Target, the cyanophage baseplate Pam3 plug gp18 domain-containing protein: MITISMTDANDFYESVIIDTVQFNLHFAWNDHSQSWSMDVRDSQNTDIVRGIALVPNFPLLHQYRRHAGLPGGEFVAVITSPVTGNEKIGRTDFITGKASMVYIPEAELNDIMASTV

Starting nanobody: ELQLVESGGGLVQAGGSLTVSCAASGFTIGLFRIGWSRQAPGKERELVAAIFLLVYIDYADTVKGRFTISRDNAKNTLYLQMNSLKPEDTAMYYCAKQEPEGGEPSFYWGQGTQVTVSG

Modelled complex:
């Protein structure tokens, strides 16, 4: 599991290396919708997928698996919240530590899928 | 086609134990946040337990220490072990899968299984 650095800004970029491949992540806060989104771009900064809503505790790439060039693992915005199920990630939640942006490598996903908890 | 089928509900005396099960099909439960919701007559639906990935397990305060959520990925089945049952635990228990709806978290529900705790 890899923690992705988040910046205290409404719009920012993060470069990440996943399995020796560079991806450029673009994070944007929308004041109108009061929500975060992420674009996944390749090392040439070409869009692979745009406008992924940062739904908490959800496999963010699951609906986009047909897009060539996505990493084999999964992005998750994890929040530590009550078991209410309806929490949204606030503008500063990645900075206060209420939320964390993580990447789960494919090998770890496969181990999770083989486990019983 | 996505399905959640609950079973194992029934009548049990206060202080007793019961396990409910949820057989899932159409998706892999280990990849998603999945849990148990309950609704008593005249009450709002309340999510009482949820599990995500390996380590993100949450319980409502009213069931902590009495209920245990578990998952068998090989059987694609979710469980709720309920111990030290109280009359207040009487409710319809629903398996719930988290889904994004319009970019916000929401839940897909099963048909439910009735749990009745008599005092």
């Amino acid at each position: 599991m890899i923690t992705i650095s988040m910046t205290d800004a409404n719009d920012f970029y993060e470069s990440v290396i996943i399995d020796t491949v560079q991806f450029n992540l673009h994070f944007a806060w929308n004041d109108h919708s009061q929500s975060w989104s992420m674009d996944v771009r390749d090392s040439q900064n070409t869009d692979i997928v745009r406008g992924i809503a940062l739904v908490p505790n959800f496999p963010l790439l699951h609906q986009y698996r047909r897009h060539a060039g996505l990493p084999g693992g999964e992005f998750v915005a994890v929040i530590t919240s009550p078991v209410t199920g309806n929490e949204k990630i606030g503008r500063t939640d990645f900075i206060t530590g209420k939320a964390s942006m993580v990447y789960i490598p494919e090998a770890e996903l496969n181990d999770i899928m083989a486990s019983t908890v | 086609e996505l399905q959640l089928v609950e079973s194992g509900g029934g009548l049990v005396q206060a202080g007793g134990s019961l396990t409910v099960s949820c057989a899932a099909s159409g998706f892999t439960i280990g990849l998603f946040r999945i849990g148990w919701s309950r609704q008593a007559p005249g009450k709002e639906r309340e999510l009482v337990a949820a599990i995500f990935l390996l380590v993100y397990i949450d319980y409502a305060d009213t069931v902590k220490g009495r209920f245990t959520i578990s998952r068998d990925n090989a059987k694609n089945t979710l469980y709720l072990q309920m111990n030290s049952l109280k009359p207040e635990d009487t409710a319809m228990y629903y398996c719930a899968k988290q889904e994004p709806e319009g970019g916000e978290p929401s839940f897909y529900w099963g048909q439910g299984t009735q749990v009745t705790v008599s005092g």

The site consists largely of target loops: V55 to H62, with a hydrophobic patch at F58 and P59, and V83 to K88. It also takes in strand residues V76 and V78 and the stretch from helical I112 to terminal V117. Both chains are numbered sequentially, without an antibody scheme. All structures and binding outcomes here are computer predictions, not measurements.

What does T28S + E104G, in CDR1 and CDR3, do? Predicted affinity is about the same, so the starting design remains the parent sequence, the best so far and the base for new mutations. Serine only grazes target M113, where threonine rested, and glycine gives up a salt bridge to target K88. Neither contact appears essential.

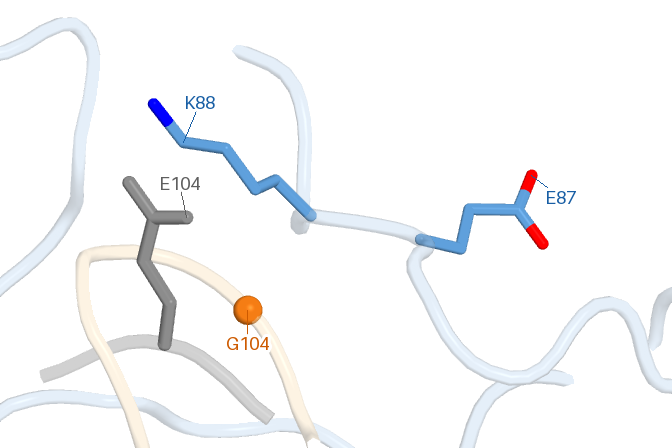
E104G beside target E87 and K88, with the old side chain gray, the new residue orange and the target blue. Dashes in these pictures mark polar contacts in a single prediction; only those that persist from model to model count as bonds in the text.

How does A50F + F107N, in CDR2 and CDR3, fare? It is predicted to bind far more weakly and is dropped. In the parent sequence, A50 skims target V83 and F107 lies against target G85. The mutant cannot be placed reliably, so crowding by the new ring and loss of the old one are only possible causes.

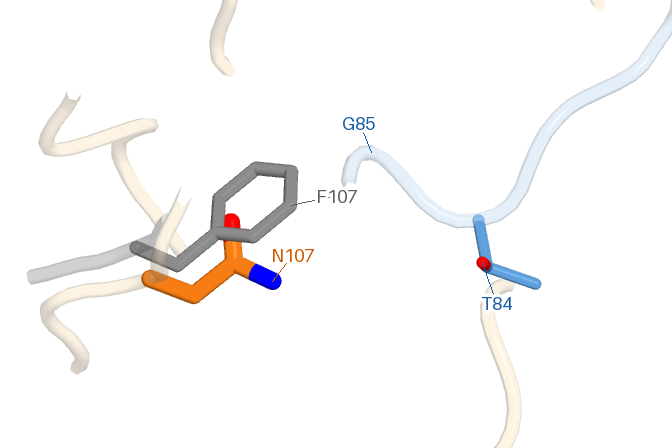
F107N with target T84 and G85.

What about G30M in CDR1, combined as G30M + F107T? Predicted affinity is much lower, and the parent sequence stays. Methionine adds bulk where glycine sits close to target I112 and M113, while small, polar threonine replaces the ring over target G85. Without a trustworthy complex, neither can be singled out.

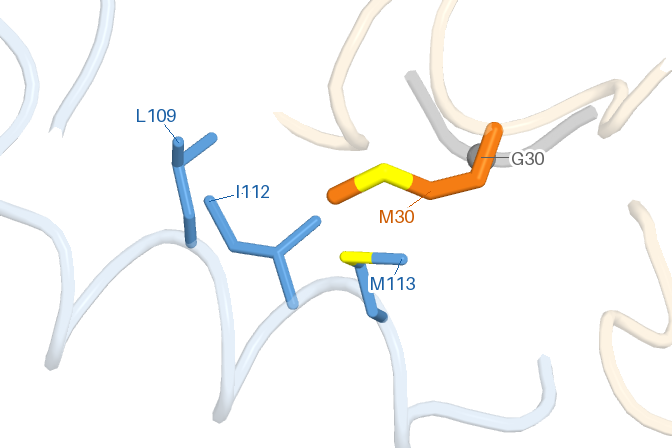
G30M with target L109, I112 and M113.

Does F107M alone make a difference? Expected binding hardly changes, and the mutation is not kept. Methionine only brushes target G85 and N86, which suggests that a flexible hydrophobic side chain can stand in for the ring.

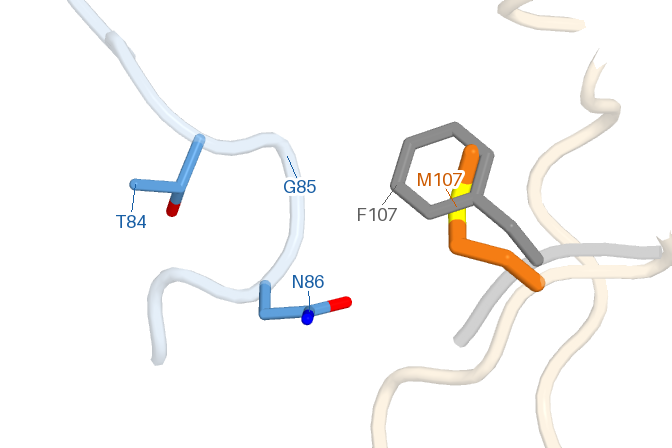
F107M with target T84, G85 and N86.

What follows from Y56F + F107L, in CDR2 and CDR3? Predicted affinity holds level, so the parent sequence stands. Without its hydroxyl, the binder's ring at 56 still meets target V78 and also reaches M1. Leucine preserves the contact with target G85, another sign that binder position 107 need not be aromatic.

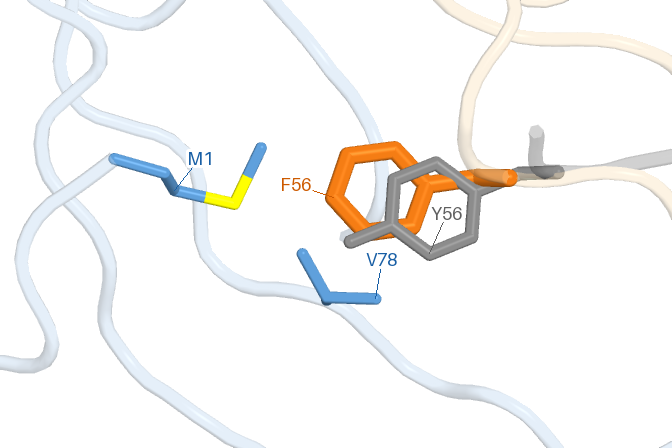
Y56F with target M1 and V78.

How does the nanobody take F32N + Y59N, in CDR1 and CDR2? It is expected to be a far weaker binder, and both mutations are discarded. Binder F32 sits against target F58, P59 and H62, whereas Y59 scarcely reaches target V83. Removing the ring from the hydrophobic patch is the likelier cause, but the mutations come together and yield no dependable structure.

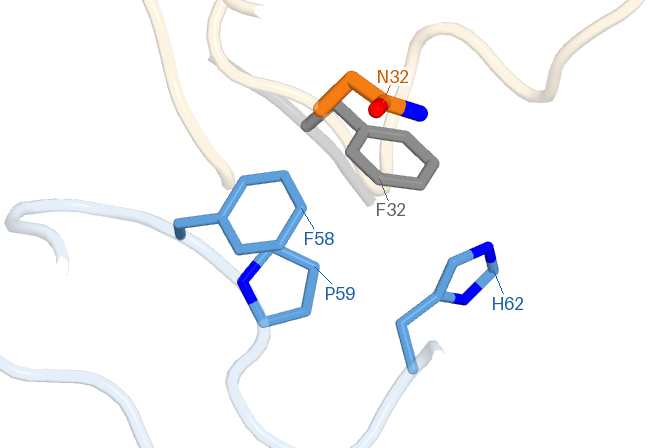
F32N with target F58, P59 and H62.

What happens with L54A + Q98F, in CDR2 and CDR3? The design is predicted to bind more tightly and becomes the parent sequence. Alanine retains only a trace of leucine's contact with target I112. Phenylalanine trades glutamine's hydrogen bond to the target P56 backbone for contact with target F58, while binder P105 loses target V55 and P56. This round cannot tell which mutation supplies the gain.

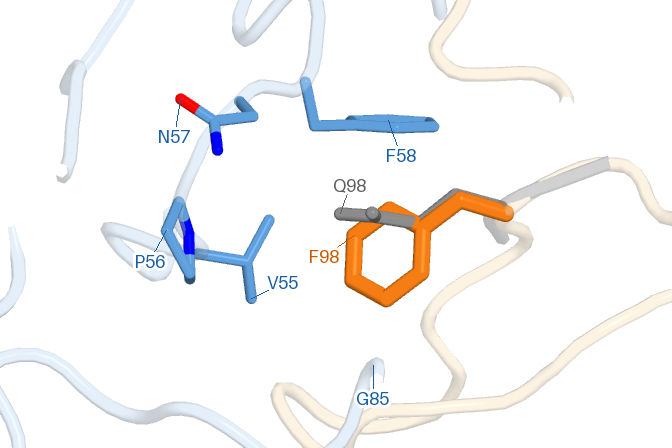
Q98F with target P56, N57, F58 and G85.

Where does L31K + R33G, both in CDR1, lead? Predicted affinity is lower, and the pair is set aside. Leucine lay against target P59 and L109; lysine instead meets target M113 and brings its positive charge near target R65. Repulsion is a plausible cause, though glycine also removes an arginine lightly touching target N57 and G85 and may loosen the loop.

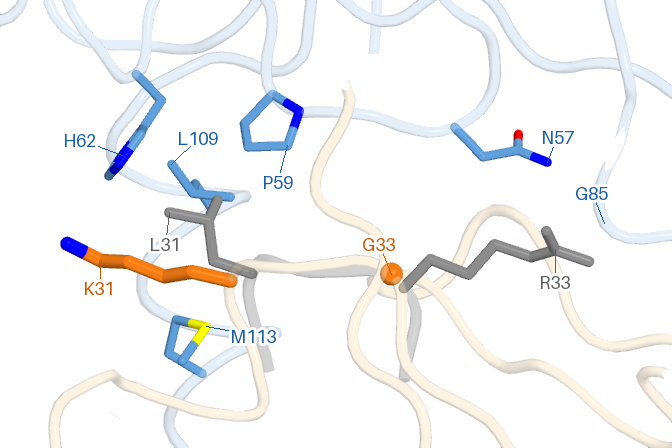
L31K + R33G with target N57, P59, L109 and M113.

What is the effect of F52Y + F107G, in CDR2 and CDR3? Binding is predicted to be much weaker, leaving the parent sequence in place. Binder F52 nestles among target N57, F58 and V76, where an added hydroxyl may fit poorly, and glycine removes the side chain covering target G85. The modelled complex is too uncertain to confirm either idea.

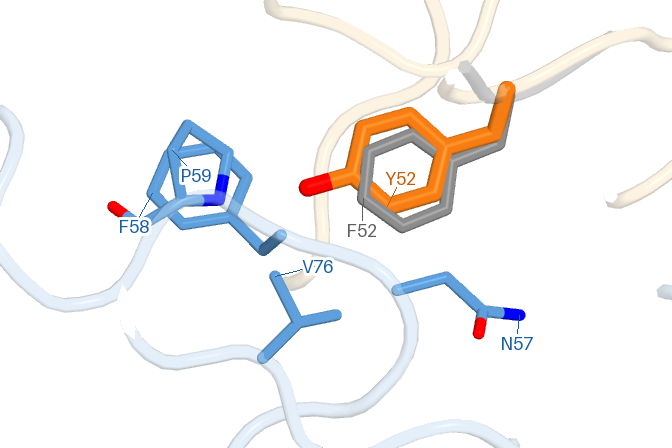
F52Y with target N57, F58, P59 and V76.

And V55A + P100Y, in the binder's CDR2 and CDR3? This is expected to be a stronger binder, and it becomes the parent sequence. Tyrosine keeps proline's contacts with target V55 and F58, extends to P56 and hydrogen-bonds to that residue's backbone. Meanwhile binder A54 settles against target I112, and binder F98 eases off target F58. Binder position 55 has no steady contact before or after, so tyrosine is the likelier contributor, though this round does not isolate it.

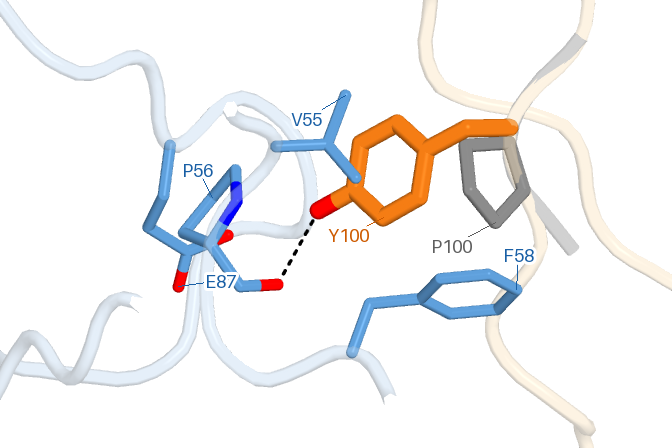
P100Y with target V55, P56, F58 and E87.

How does F107M behave in this background? Predicted affinity is essentially unchanged, and phenylalanine stays. Methionine again makes only glancing contact with target G85. Binder F98 now leans on that glycine, perhaps compensating.

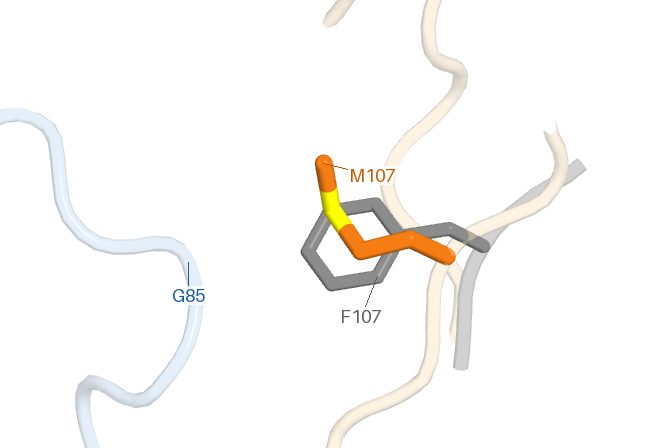
F107M with target G85.

What does Y100A do to CDR3? The mutant is predicted to bind more weakly, so tyrosine is retained. Alanine still touches target V55 and F58 but loses both the contact with P56 and the hydrogen bond to its backbone. This single mutation shows that tyrosine contributes, probably through its reach and its ability to hydrogen-bond.

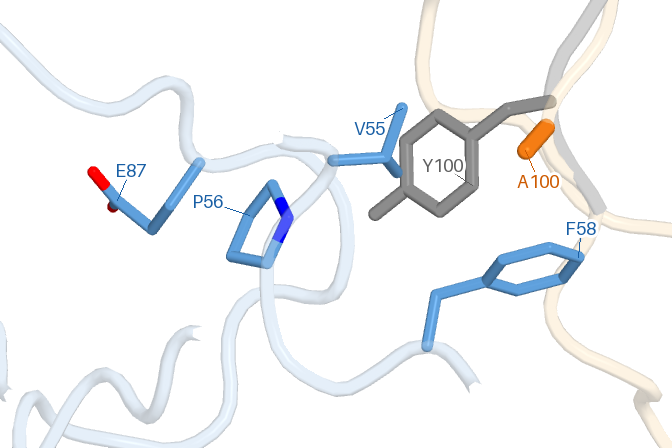
Y100A with target V55, P56, F58 and E87.

What comes of F98Q, which restores the original CDR3 residue? Predicted affinity is much higher, making this the parent sequence. Phenylalanine had only marginal contact with target F58, V83 and G85, whereas glutamine rests against G85 and hydrogen-bonds to its backbone. Binder R33 exchanges a salt bridge with target E87 for a hydrogen bond to the target V83 backbone, and binder Y56 gains target T80.

An amide seems to suit this exposed backbone better than a ring, at least with binder Y100 present. The earlier gain from L54A + Q98F may therefore have come from alanine, or the ring may have been useful only before tyrosine arrived.

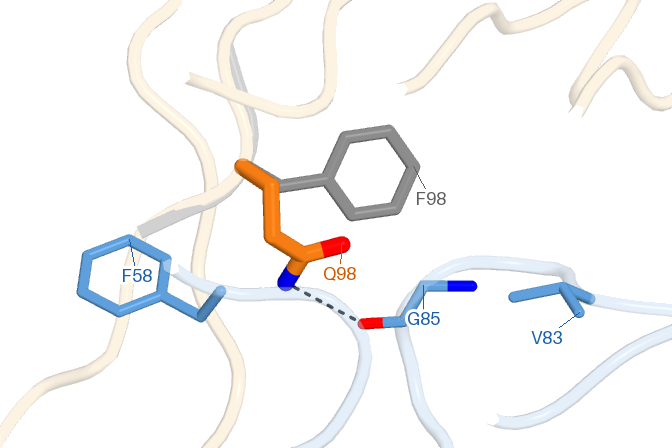
F98Q with target F58, V83 and G85.

How does P105H, further along CDR3, turn out? It is expected to be a much weaker binder and is not adopted. Proline lies against target N86 and K88; histidine keeps N86, leaves K88 and hydrogen-bonds to the G85 backbone. Binder Q98 also gains backbone hydrogen bonds, but binder R33, L47 and Y56 lose close contact with target V83, T84 and T80, respectively. Proline's rigidity may hold a loop shape worth more than the added bonds.

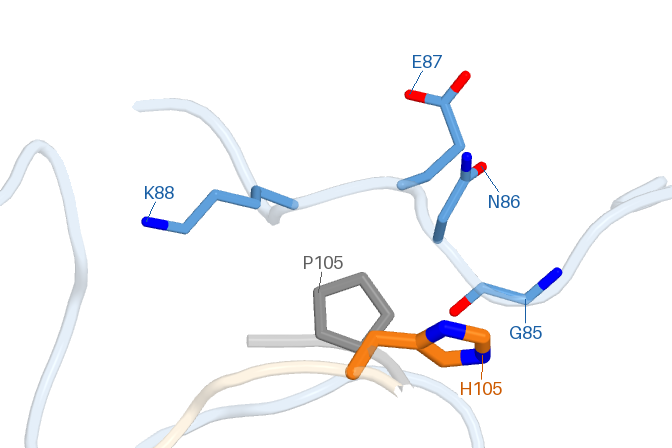
P105H with target G85, N86, E87 and K88.

What does F52S bring to CDR2? Predicted affinity is far lower, so phenylalanine remains. The ring fits against target N57, F58 and V76, while serine scarcely reaches N57. Binder L53 picks up target I104 and L109, apparently too little to offset the lost hydrophobic cover.

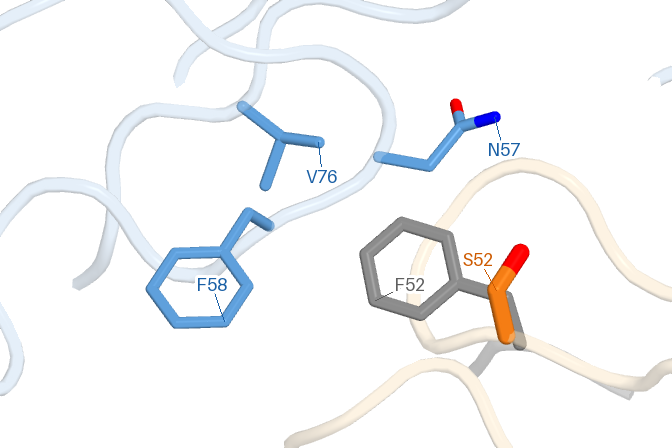
F52S with target N57, F58 and V76.

What about Q98Y in CDR3? The design is predicted to bind far more weakly, and glutamine is kept. Tyrosine still meets target G85 but lacks the hydrogen bond to its backbone. Binder R33 also loses its hold on target V83, and binder L31 leaves target H62. As with phenylalanine alongside Y100, a bulky ring here seems to disturb the polar contacts around it.

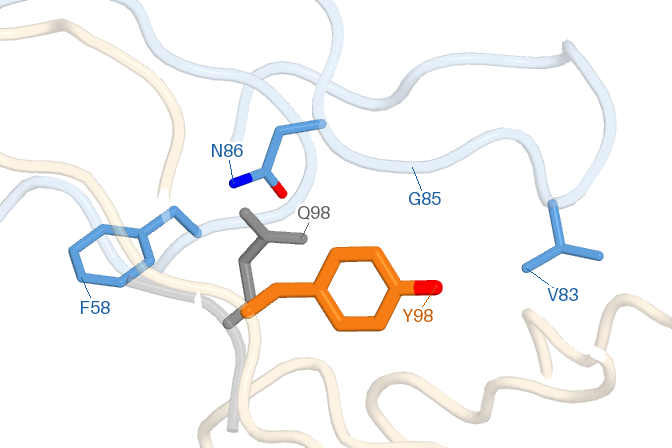
Q98Y with target F58, V83, G85 and N86.

The best design overall carries L54A + V55A + P100Y and is predicted to bind far more tightly than the starting nanobody, with a confidently modelled interface.

Its sequence: ELQLVESGGGLVQAGGSLTVSCAASGFTIGLFRIGWSRQAPGKERELVAAIFLAAYIDYADTVKGRFTISRDNAKNTLYLQMNSLKPEDTAMYYCAKQEYEGGEPSFYWGQGTQVTVSG

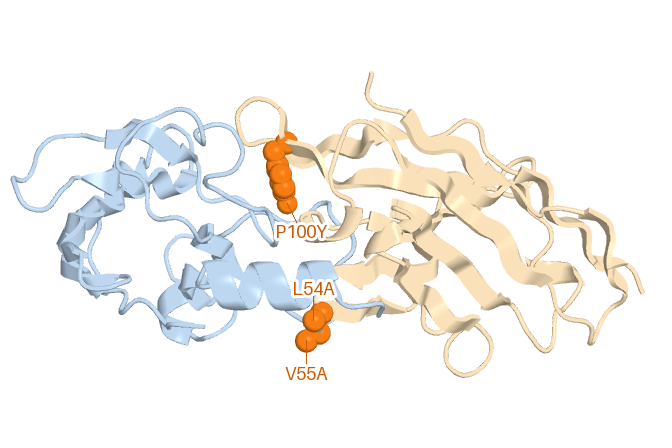
The whole final complex, with the target pale blue, the binder pale orange and the side chains that differ from the start as orange spheres.

For this target, the predictions favor aromatic side chains around the patch at target F58. Binder F32 and F52 cover it, and Y100 adds contact and a backbone hydrogen bond at target P56. Single mutations support F52 and Y100, while the case for F32 rests on a pair.

Along the target loop from V83 to K88, they favor backbone hydrogen bonds from binder Q98 and R33, proline at 105, and a hydrophobic residue at 107, where phenylalanine, methionine and leucine all appear acceptable. Alanine suffices at binder 54 and 55, and the salt bridge from binder E104 appears dispensable. Binder R71 and N73 hydrogen-bond to the backbone near the target's C-terminus, though neither is tested.

In the binder, the predictions argue against small residues at 52 or 100, histidine at 105, and a ring at 98 alongside Y100. Less certainly, because the evidence comes from paired mutations, they also discourage positive charge at 31, glycine at 33, bulk at 30 or 50, tyrosine at 52, and small or polar residues at 32 or 107.